Designing an antibody Fv against an HPF/RaiA family protein

The target is an HPF/RaiA family ribosome-associated protein from Burkholderiales.

Target sequence: MQVLFKPRHPQAIDLREMTERRVRFVLRRLGQTIPRAEIQMSDVNGPRGGADKRCQVALHTDGLRPVVVSSAAGDWRTALDDALARAARFLLRLRRRSTDSRRLRQRPIQYEL

Starting heavy and light chains, each numbered sequentially: VH: QVQLVQSGAEVKKPGSSVKVSCKASGGTFSRHLLSWVRQAPGQGLEWMGWIFSYYRDTNYAQKFQGRVIITADESSNTAYMELNSLKSEDTAVYYCAKAGSRYSSGSSNSLSYAFDIWGQGTMVTVSS VL: DIVLTQTPLSLPVSLGDQASISCRSSQSLLYSDGETYFHWYLQKPGQSPKLLIYKASNRASGVPDRFSGSGSGTDFTLKISRVEAEDLGVYFCSQVGKDMRYTFGAGTKLELK

The predicted pose of the binder on its target:
Amino acid sequence: MQVLFKPRHPQAIDLREMTERRVRFVLRRLGQTIPRAEIQMSDVNGPRGGADKRCQVALHTDGLRPVVVSSAAGDWRTALDDALARAARFLLRLRRRSTDSRRLRQRPIQYEL
Amino acid sequence: QVQLVQSGAEVKKPGSSVKVSCKASGGTFSRHLLSWVRQAPGQGLEWMGWIFSYYRDTNYAQKFQGRVIITADESSNTAYMELNSLKSEDTAVYYCAKAGSRYSSGSSNSLSYAFDIWGQGTMVTVSS
Amino acid sequence: DIVLTQTPLSLPVSLGDQASISCRSSQSLLYSDGETYFHWYLQKPGQSPKLLIYKASNRASGVPDRFSGSGSGTDFTLKISRVEAEDLGVYFCSQVGKDMRYTFGAGTKLELK
């Protein structure tokens, strides 16, 4: 899984290593199905204090449009973790629907030796 | 110790493109923001965009989005700025500039991304 | 984009005078980390710009102590306690913040009366 990091705030520039570790940890069970993850860190309102740190997660998968999720929090670690959790849950729901659709369309019995 | 040396002056016709080079010596820019900044004759400074080679990332000023392409060749320690669809108002001196980062002065953000090293400038004249 | 407004645009002085240059930001530059991504540059005639003050108040290497920067939020000031001939040129304020995009003020020309 390739992790692309796009820092869009001075405070975010040095967060690549933390970001990559969190992405690989949270998506460890899905990593084979996600060739590329893009993480953008920005500030939505400037310095007012509070939940103004935005993290956008885009998960690229084969044969599907990217899963794109955004979260905001008081710090980028919290925004990243929330966005990753939501993106992972969404991707898992899409996989269950696709698997259920193939099963409901009746699959032949496979003989594997 | 780091120096930024730019390519020579150019004269271009309207509608053409220009590609200016910026070579670092005595160090590298790959772990720093490298920006392009222009100055029309008798005018102020105008930031065009930056490249961060280590992240393979670029960011452009809205005014230049779609006309400017900033690239780097890490093997030659050289960055490039290409400006397309040139007009007479693009006549300016074009500077490359390196921002200070956590790898400057031994601190994680000691210069707060100020431009600490500037190239000598490249005059680009667009005339018909 | 964040607009920086410098005043005055031209500052005629005599050698030995105190000089004061203002820069006002269209948005607060006070970020939650306490860092200020606001800088001053001097461009002498026929030269590239040179870093003068970084983080609003810190002198760059080799800058005489007659230069001082102050301010936070939206209002920033550069002072020269005693102008010397080598101080003549154009002073630019600059910021980098939201979206990691730089902007410059229009410049203040410090010149002899």

All structures and changes in binding here come from computation, not experiment.

Design 1. The starting design, our first reference, has no reliable pose from which to read contacts. What follows from heavy Tyr55 to Pro, light Ser32 to Thr and light Tyr37 to Phe?

Result: Predicted affinity falls. The pose remains uncertain, so no contact explains the loss.

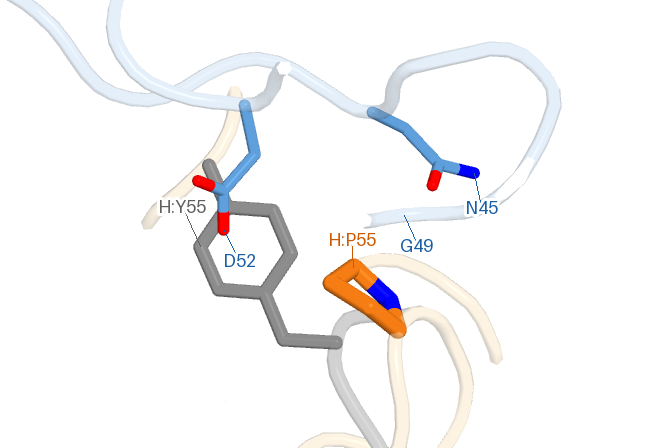
Heavy Tyr55 to Pro near target Asn45, Gly49 and Asp52, with the old binder laid onto the new pose (old side chain gray, new orange, target residues blue). Each close-up shows one of several predicted models, with close polar atoms joined by dashes; some don't hold up in repeat predictions, and the text doesn't count them.

Design 2. Still without known contacts, how do light Leu29 to Lys and light Lys98 to Arg fare?

Result: The pair scores below the reference, with no dependable structure to suggest why.

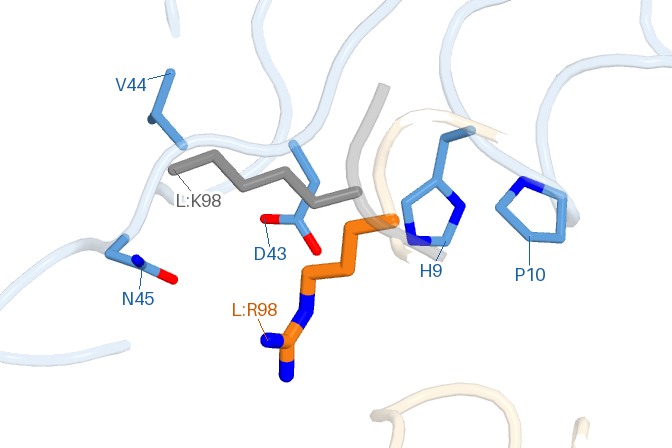
Light Lys98 to Arg beside target His9, Pro10 and Asp43.

Design 3. What about heavy Ser108 to His, light Asp33 to Leu and light Tyr37 to Thr, from the same start?

Result: Predicted affinity falls and the binder's placement stays unresolved. The start remains the reference.

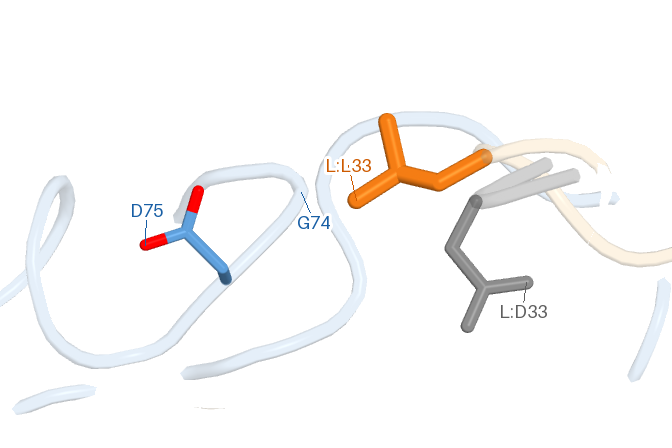
Light Asp33 to Leu near target Gly74 and Asp75, with the old binder laid onto the new pose.

Design 4. What happens with heavy Phe52 to Trp in CDR-H2, plus heavy Leu111 to Val and Tyr113 to His in CDR-H3, none having established contacts?

Result: Predicted affinity rises, and this becomes the reference. A defined pose appears, with heavy Trp52 against target Phe5, Pro7, Ile13 and Arg16. Heavy His113 touches target Pro10 and Ile13 and hydrogen bonds to the Pro10 backbone, while heavy Val111 makes no lasting contact. Either new ring may help seat the binder, but their effects cannot be separated.

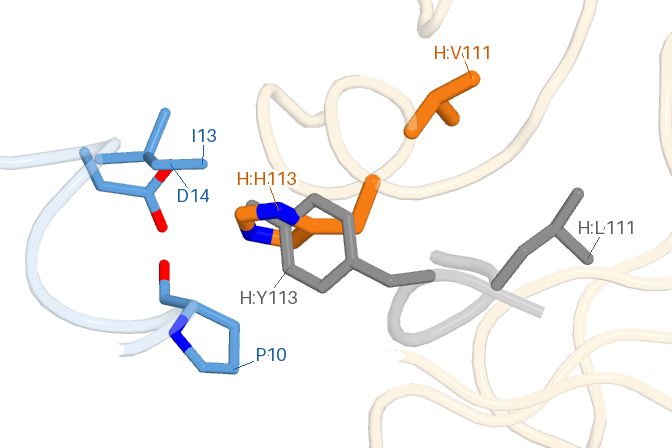
Heavy Tyr113 to His and Leu111 to Val, with target Pro10, Ile13 and Asp14.

Design 5. Heavy Asp57 lies against target Lys6 and forms a salt bridge with target Arg8; light Tyr37 rests on target Pro10 and Gln11. What do heavy Asp57 to Thr and light Tyr37 to Met do?

Result: The design scores far below the reference and loses its defined pose. Neutral threonine cannot keep the salt bridge, and methionine offers proline no flat ring; either could be responsible.

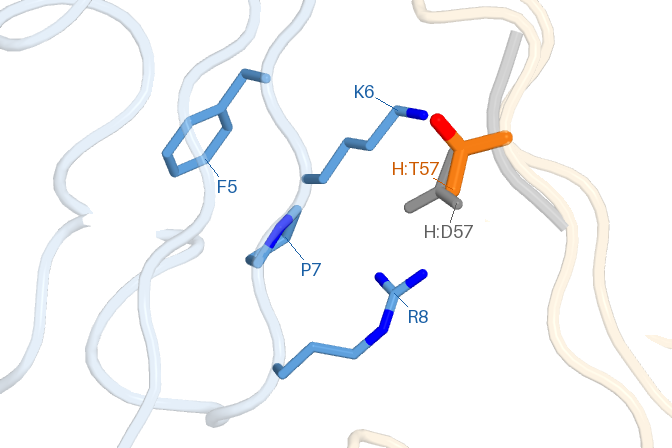
Heavy Asp57 to Thr, laid onto the earlier pose beside target Lys6 and Arg8.

Design 6. Light Tyr31 contacts target His9 and Pro10, and light Tyr37 meets target Pro10 and Gln11. How does light Tyr31 to Met with Tyr37 to Leu compare?

Result: Predicted affinity falls sharply, and no clear pose survives. Hydrophobic side chains alone apparently cannot replace this aromatic pair around target Pro10.

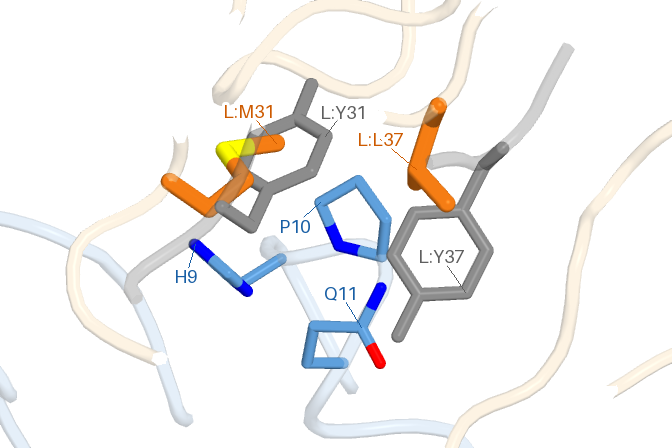
Light Tyr31 to Met and Tyr37 to Leu around target His9, Pro10 and Gln11.

Design 7. Take again heavy Asp57, paired with target Arg8, and light Tyr37, on target Pro10 and Gln11. What comes of heavy Asp57 to Trp and light Tyr37 to Ile?

Result: This scores far below the reference, without a trustworthy pose. As in design 5, the missing charge, the missing tyrosine or both are likely causes.

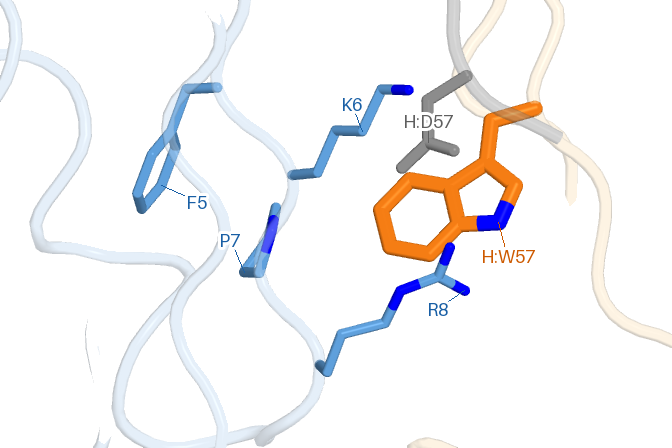
Heavy Asp57 to Trp beside target Phe5 through Arg8.

Design 8. Heavy Tyr55 touches target Leu4, Phe5 and Arg16 and hydrogen bonds to target Glu20. Light Ser32 hydrogen bonds to target Lys53, and light Val96 grazes target Pro10. What is the effect of heavy Tyr55 to Glu, light Ser32 to Tyr and light Val96 to Leu?

Result: Predicted affinity rises greatly, giving a new reference. Heavy Glu55 hydrogen bonds to the backbone of target Phe5, in a strand, and forms a salt bridge with target Arg16, in a helix. Light Tyr32 meets target Arg48, the longer light Leu96 settles against target Pro10, and heavy Ser110 gains a hydrogen bond to target Asp14. Charge pairing and fuller packing may share the credit.

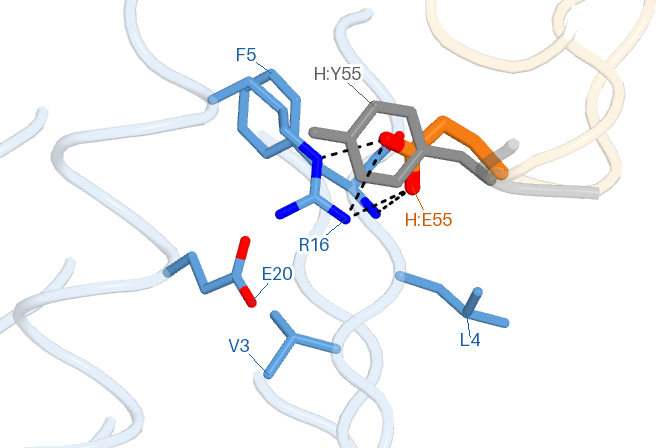
Heavy Tyr55 to Glu among target Leu4, Phe5, Arg16 and Glu20.

Design 9. Heavy Tyr54 skims target Val3, Leu4 and Arg16; light Tyr37 covers target Pro10 and Gln11; light Lys98 brushes target Arg8 through Pro10. Where do heavy Tyr54 to Phe, light Tyr37 to Asn and light Lys98 to Asn lead?

Result: They score below the reference. Heavy Phe54 contacts target Arg16 and light Asn98 hydrogen bonds to target His9, but light Asn37 hardly reaches target Pro10, and heavy Ser110 loses its hydrogen bond. These losses plausibly outweigh the gains.

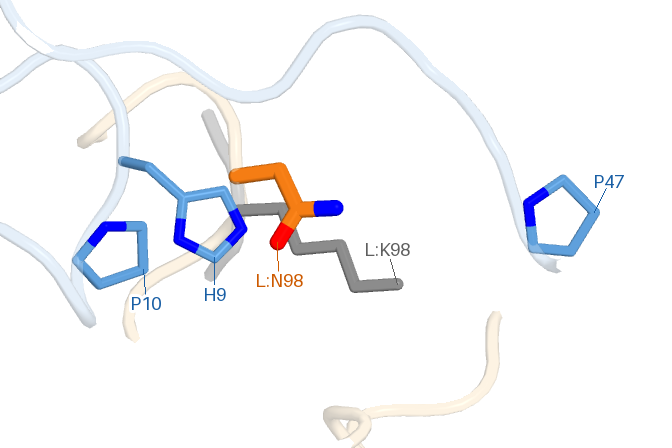
Light Lys98 to Asn near target His9, Pro10 and Pro47.

Design 10. Heavy Trp52 now touches target Pro7, Ile13 and Arg16, and light Asp33 hydrogen bonds to target Gln11. How do heavy Trp52 to Phe and light Asp33 to Glu fare?

Result: The design scores above the reference and replaces it. Both positions make less contact: heavy Phe52 keeps only target Pro7, and light Glu33 scarcely meets target Gln11. Light Tyr31 also loosens, and heavy Ser112 loses a hydrogen bond to target Asp14. However, light Tyr32 gains packing with target His9 and Gln11 and a backbone hydrogen bond to the latter, so the benefit may be indirect. Tryptophan is evidently dispensable in this setting.

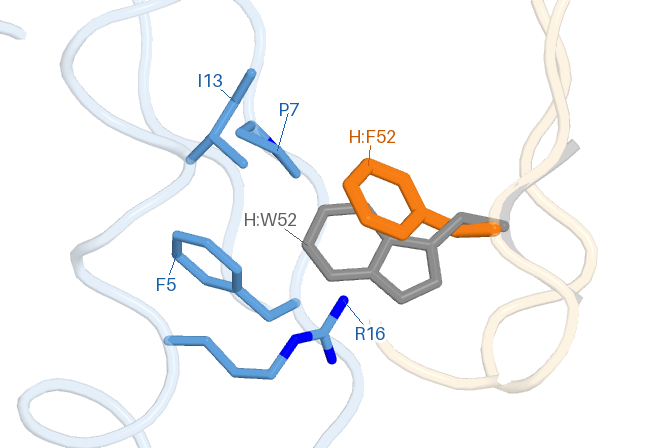
Heavy Trp52 to Phe with target Phe5, Pro7, Ile13 and Arg16.

Design 11. Heavy Phe52 rests on target Pro7, heavy Glu55 links target Phe5 and Arg16, and heavy Tyr103 contacts target Asp14. What follows from heavy Phe52 to Gln, Glu55 to Ile and Tyr103 to Leu?

Result: Predicted affinity falls. Heavy Ile55 still touches target Leu4 and Lys6, but its side chain can form neither the hydrogen bond nor the salt bridge. Heavy Gln52 only grazes target Pro7 and heavy Leu103 has no stable partner, so all three may contribute.

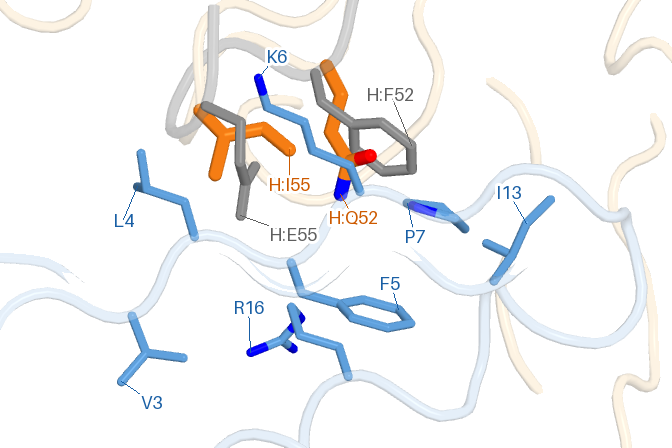
Heavy Glu55 to Ile and Phe52 to Gln near target Leu4 through Pro7 and Arg16.

Design 12. Heavy Tyr54 lies on target Leu4, while heavy Glu55 and light Lys98 form salt bridges with target Arg16 and Asp43, respectively. What about heavy Tyr54 to Leu, heavy Glu55 to Arg and light Lys98 to Gln?

Result: Predicted affinity falls steeply and the pose becomes uncertain. Neither salt bridge can persist, and heavy Arg55 is probably repelled by target Lys6 and Arg16.

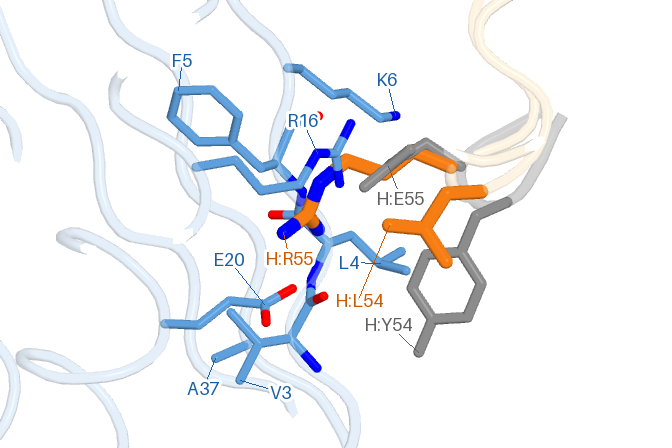
Heavy Glu55 to Arg and Tyr54 to Leu, laid onto the earlier pose near target Leu4, Lys6 and Arg16.

Design 13. Heavy Asp57 pairs with target Arg8, light Tyr31 brushes target His9 and Gln11, and light Gly97 just reaches target Pro10. What do heavy Asp57 to Ala, light Tyr31 to Arg and light Gly97 to Pro do?

Result: The design scores far below the reference, with no settled pose. Losing the aspartate is again a suspect, although the added positive charge or a proline-constrained CDR-L3 could also matter.

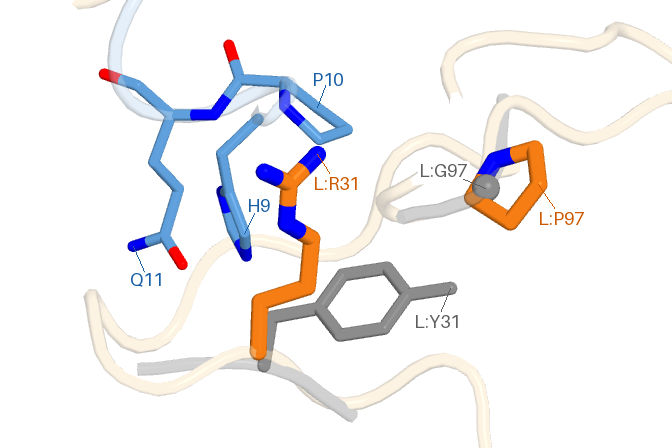
Light Tyr31 to Arg and Gly97 to Pro, laid onto the earlier pose beside target His9 through Gln11.

Design 14. Heavy His113 now touches target Ile13 and hydrogen bonds to target Asp14, which heavy Ser101 skims; light Gly97 grazes target Pro10. How do heavy Ser101 to Tyr, heavy His113 to Gly and light Gly97 to Ile compare?

Result: Together they score below the reference. Glycine gives up the histidine's hydrogen bond and most of its packing, and neither enlarged side chain finds firm contact. Light Tyr32 also loses its bond to target Gln11, which may add to the cost.

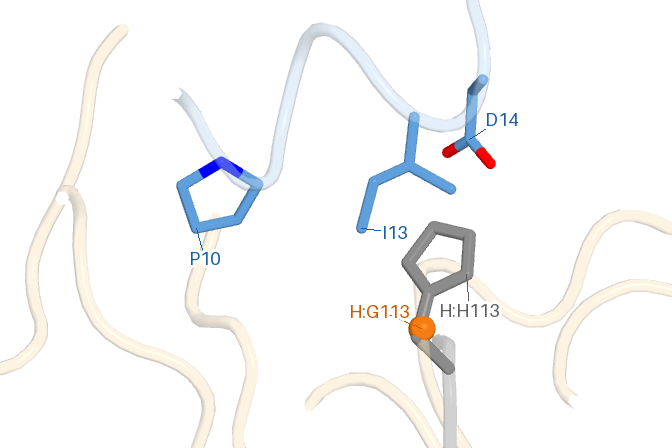
Heavy His113 to Gly beside target Pro10, Ile13 and Asp14.

Design 15. Heavy Tyr103 contacts target Asp14, light Lys98 pairs with target Asp43, and light Met100 spans target Pro7 through Pro10 and Ile13. What happens with heavy Tyr103 to Val, light Lys98 to Arg and light Met100 to Leu?

Result: Predicted affinity is essentially unchanged, and the reference stays. Light Arg98 preserves the salt bridge, heavy Val103 loses steady contact, and light Leu100 keeps only target Arg8 through Pro10. New hydrogen bonds, from heavy Ser112 to target Asp14 and light Glu33 to target Gln11, may compensate.

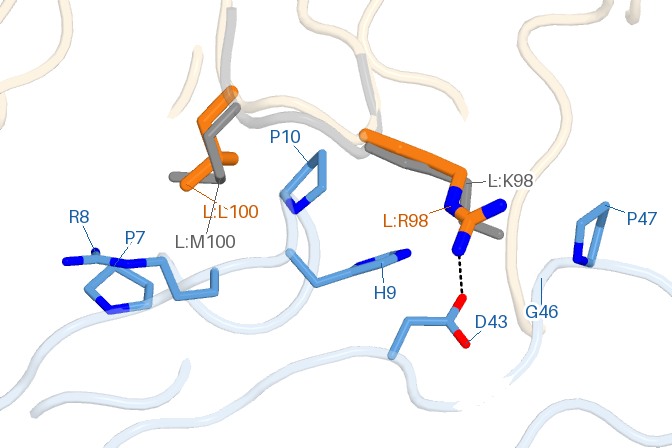
Light Met100 to Leu and Lys98 to Arg with target Pro7 through Pro10 and Asp43.

Design 16. Heavy Leu33 skims target Ile13, and light Tyr31 brushes target His9 and Gln11. Light Tyr32 nestles among target His9, Gln11, Asp43, Asp52, Lys53 and Trp76, its side chain hydrogen bonding to Asp43. What comes of heavy Leu33 to Tyr, light Tyr31 to His and light Tyr32 to Phe?

Result: Predicted affinity falls a long way, although heavy Tyr33 hydrogen bonds to target Arg16 and light His31 contacts target His9. Light Phe32 keeps its packing but lacks the hydroxyl for target Asp43, possibly leaving a sheltered carboxylate short of a partner. Heavy Phe52 also leaves target Pro7, so the hydroxyl cannot be singled out.

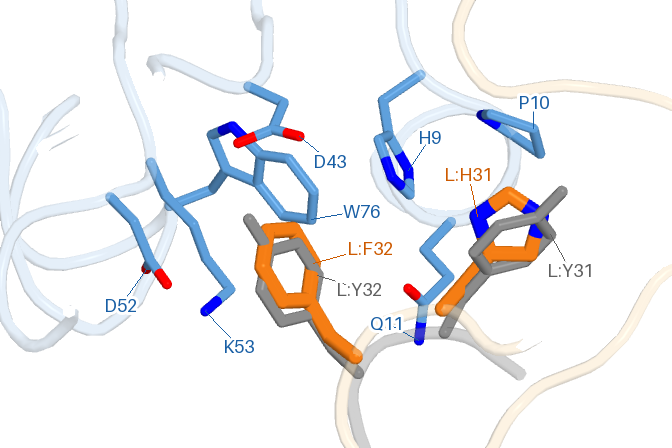
Light Tyr32 to Phe and Tyr31 to His among target His9, Gln11, Asp43, Lys53 and Trp76.

The best overall is design 10, whose predicted affinity is far above the start's. It carries heavy Tyr55 to Glu, Leu111 to Val and Tyr113 to His, with light Ser32 to Tyr, Asp33 to Glu and Val96 to Leu.

Final sequences: VH: QVQLVQSGAEVKKPGSSVKVSCKASGGTFSRHLLSWVRQAPGQGLEWMGWIFSYERDTNYAQKFQGRVIITADESSNTAYMELNSLKSEDTAVYYCAKAGSRYSSGSSNSVSHAFDIWGQGTMVTVSS VL: DIVLTQTPLSLPVSLGDQASISCRSSQSLLYYEGETYFHWYLQKPGQSPKLLIYKASNRASGVPDRFSGSGSGTDFTLKISRVEAEDLGVYFCSQLGKDMRYTFGAGTKLELK

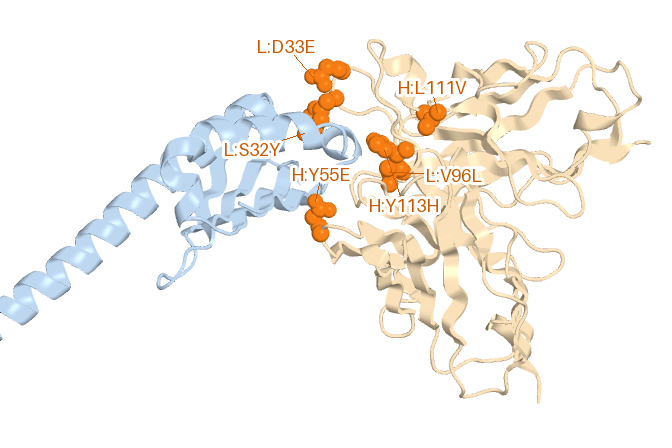
The final complex, target pale blue and binder pale orange, with side chains that differ from the start as orange spheres.

The predictions favor a binder that follows the target from Leu4 to Arg16 and complements its charges: acids at heavy 55 and 57 facing target Arg16 and Arg8, and lysine or arginine at light 98 facing the nearby target Asp43. They favor close packing around target Pro10 from light Tyr37, Leu96 and Met100, an aromatic ring at heavy 52 on target Pro7, and heavy His113 beside target Ile13 and Asp14. Light 32 appears to suit tyrosine, which supplies both a ring for packing and a hydroxyl for target Asp43.

Heavy 103 and light 100 seem more tolerant. The changes to avoid are removing either CDR-H2 acid, putting positive charge at heavy 55, and replacing light Tyr32 or Tyr37. Because substitutions always come in groups here, each of these preferences remains an inference.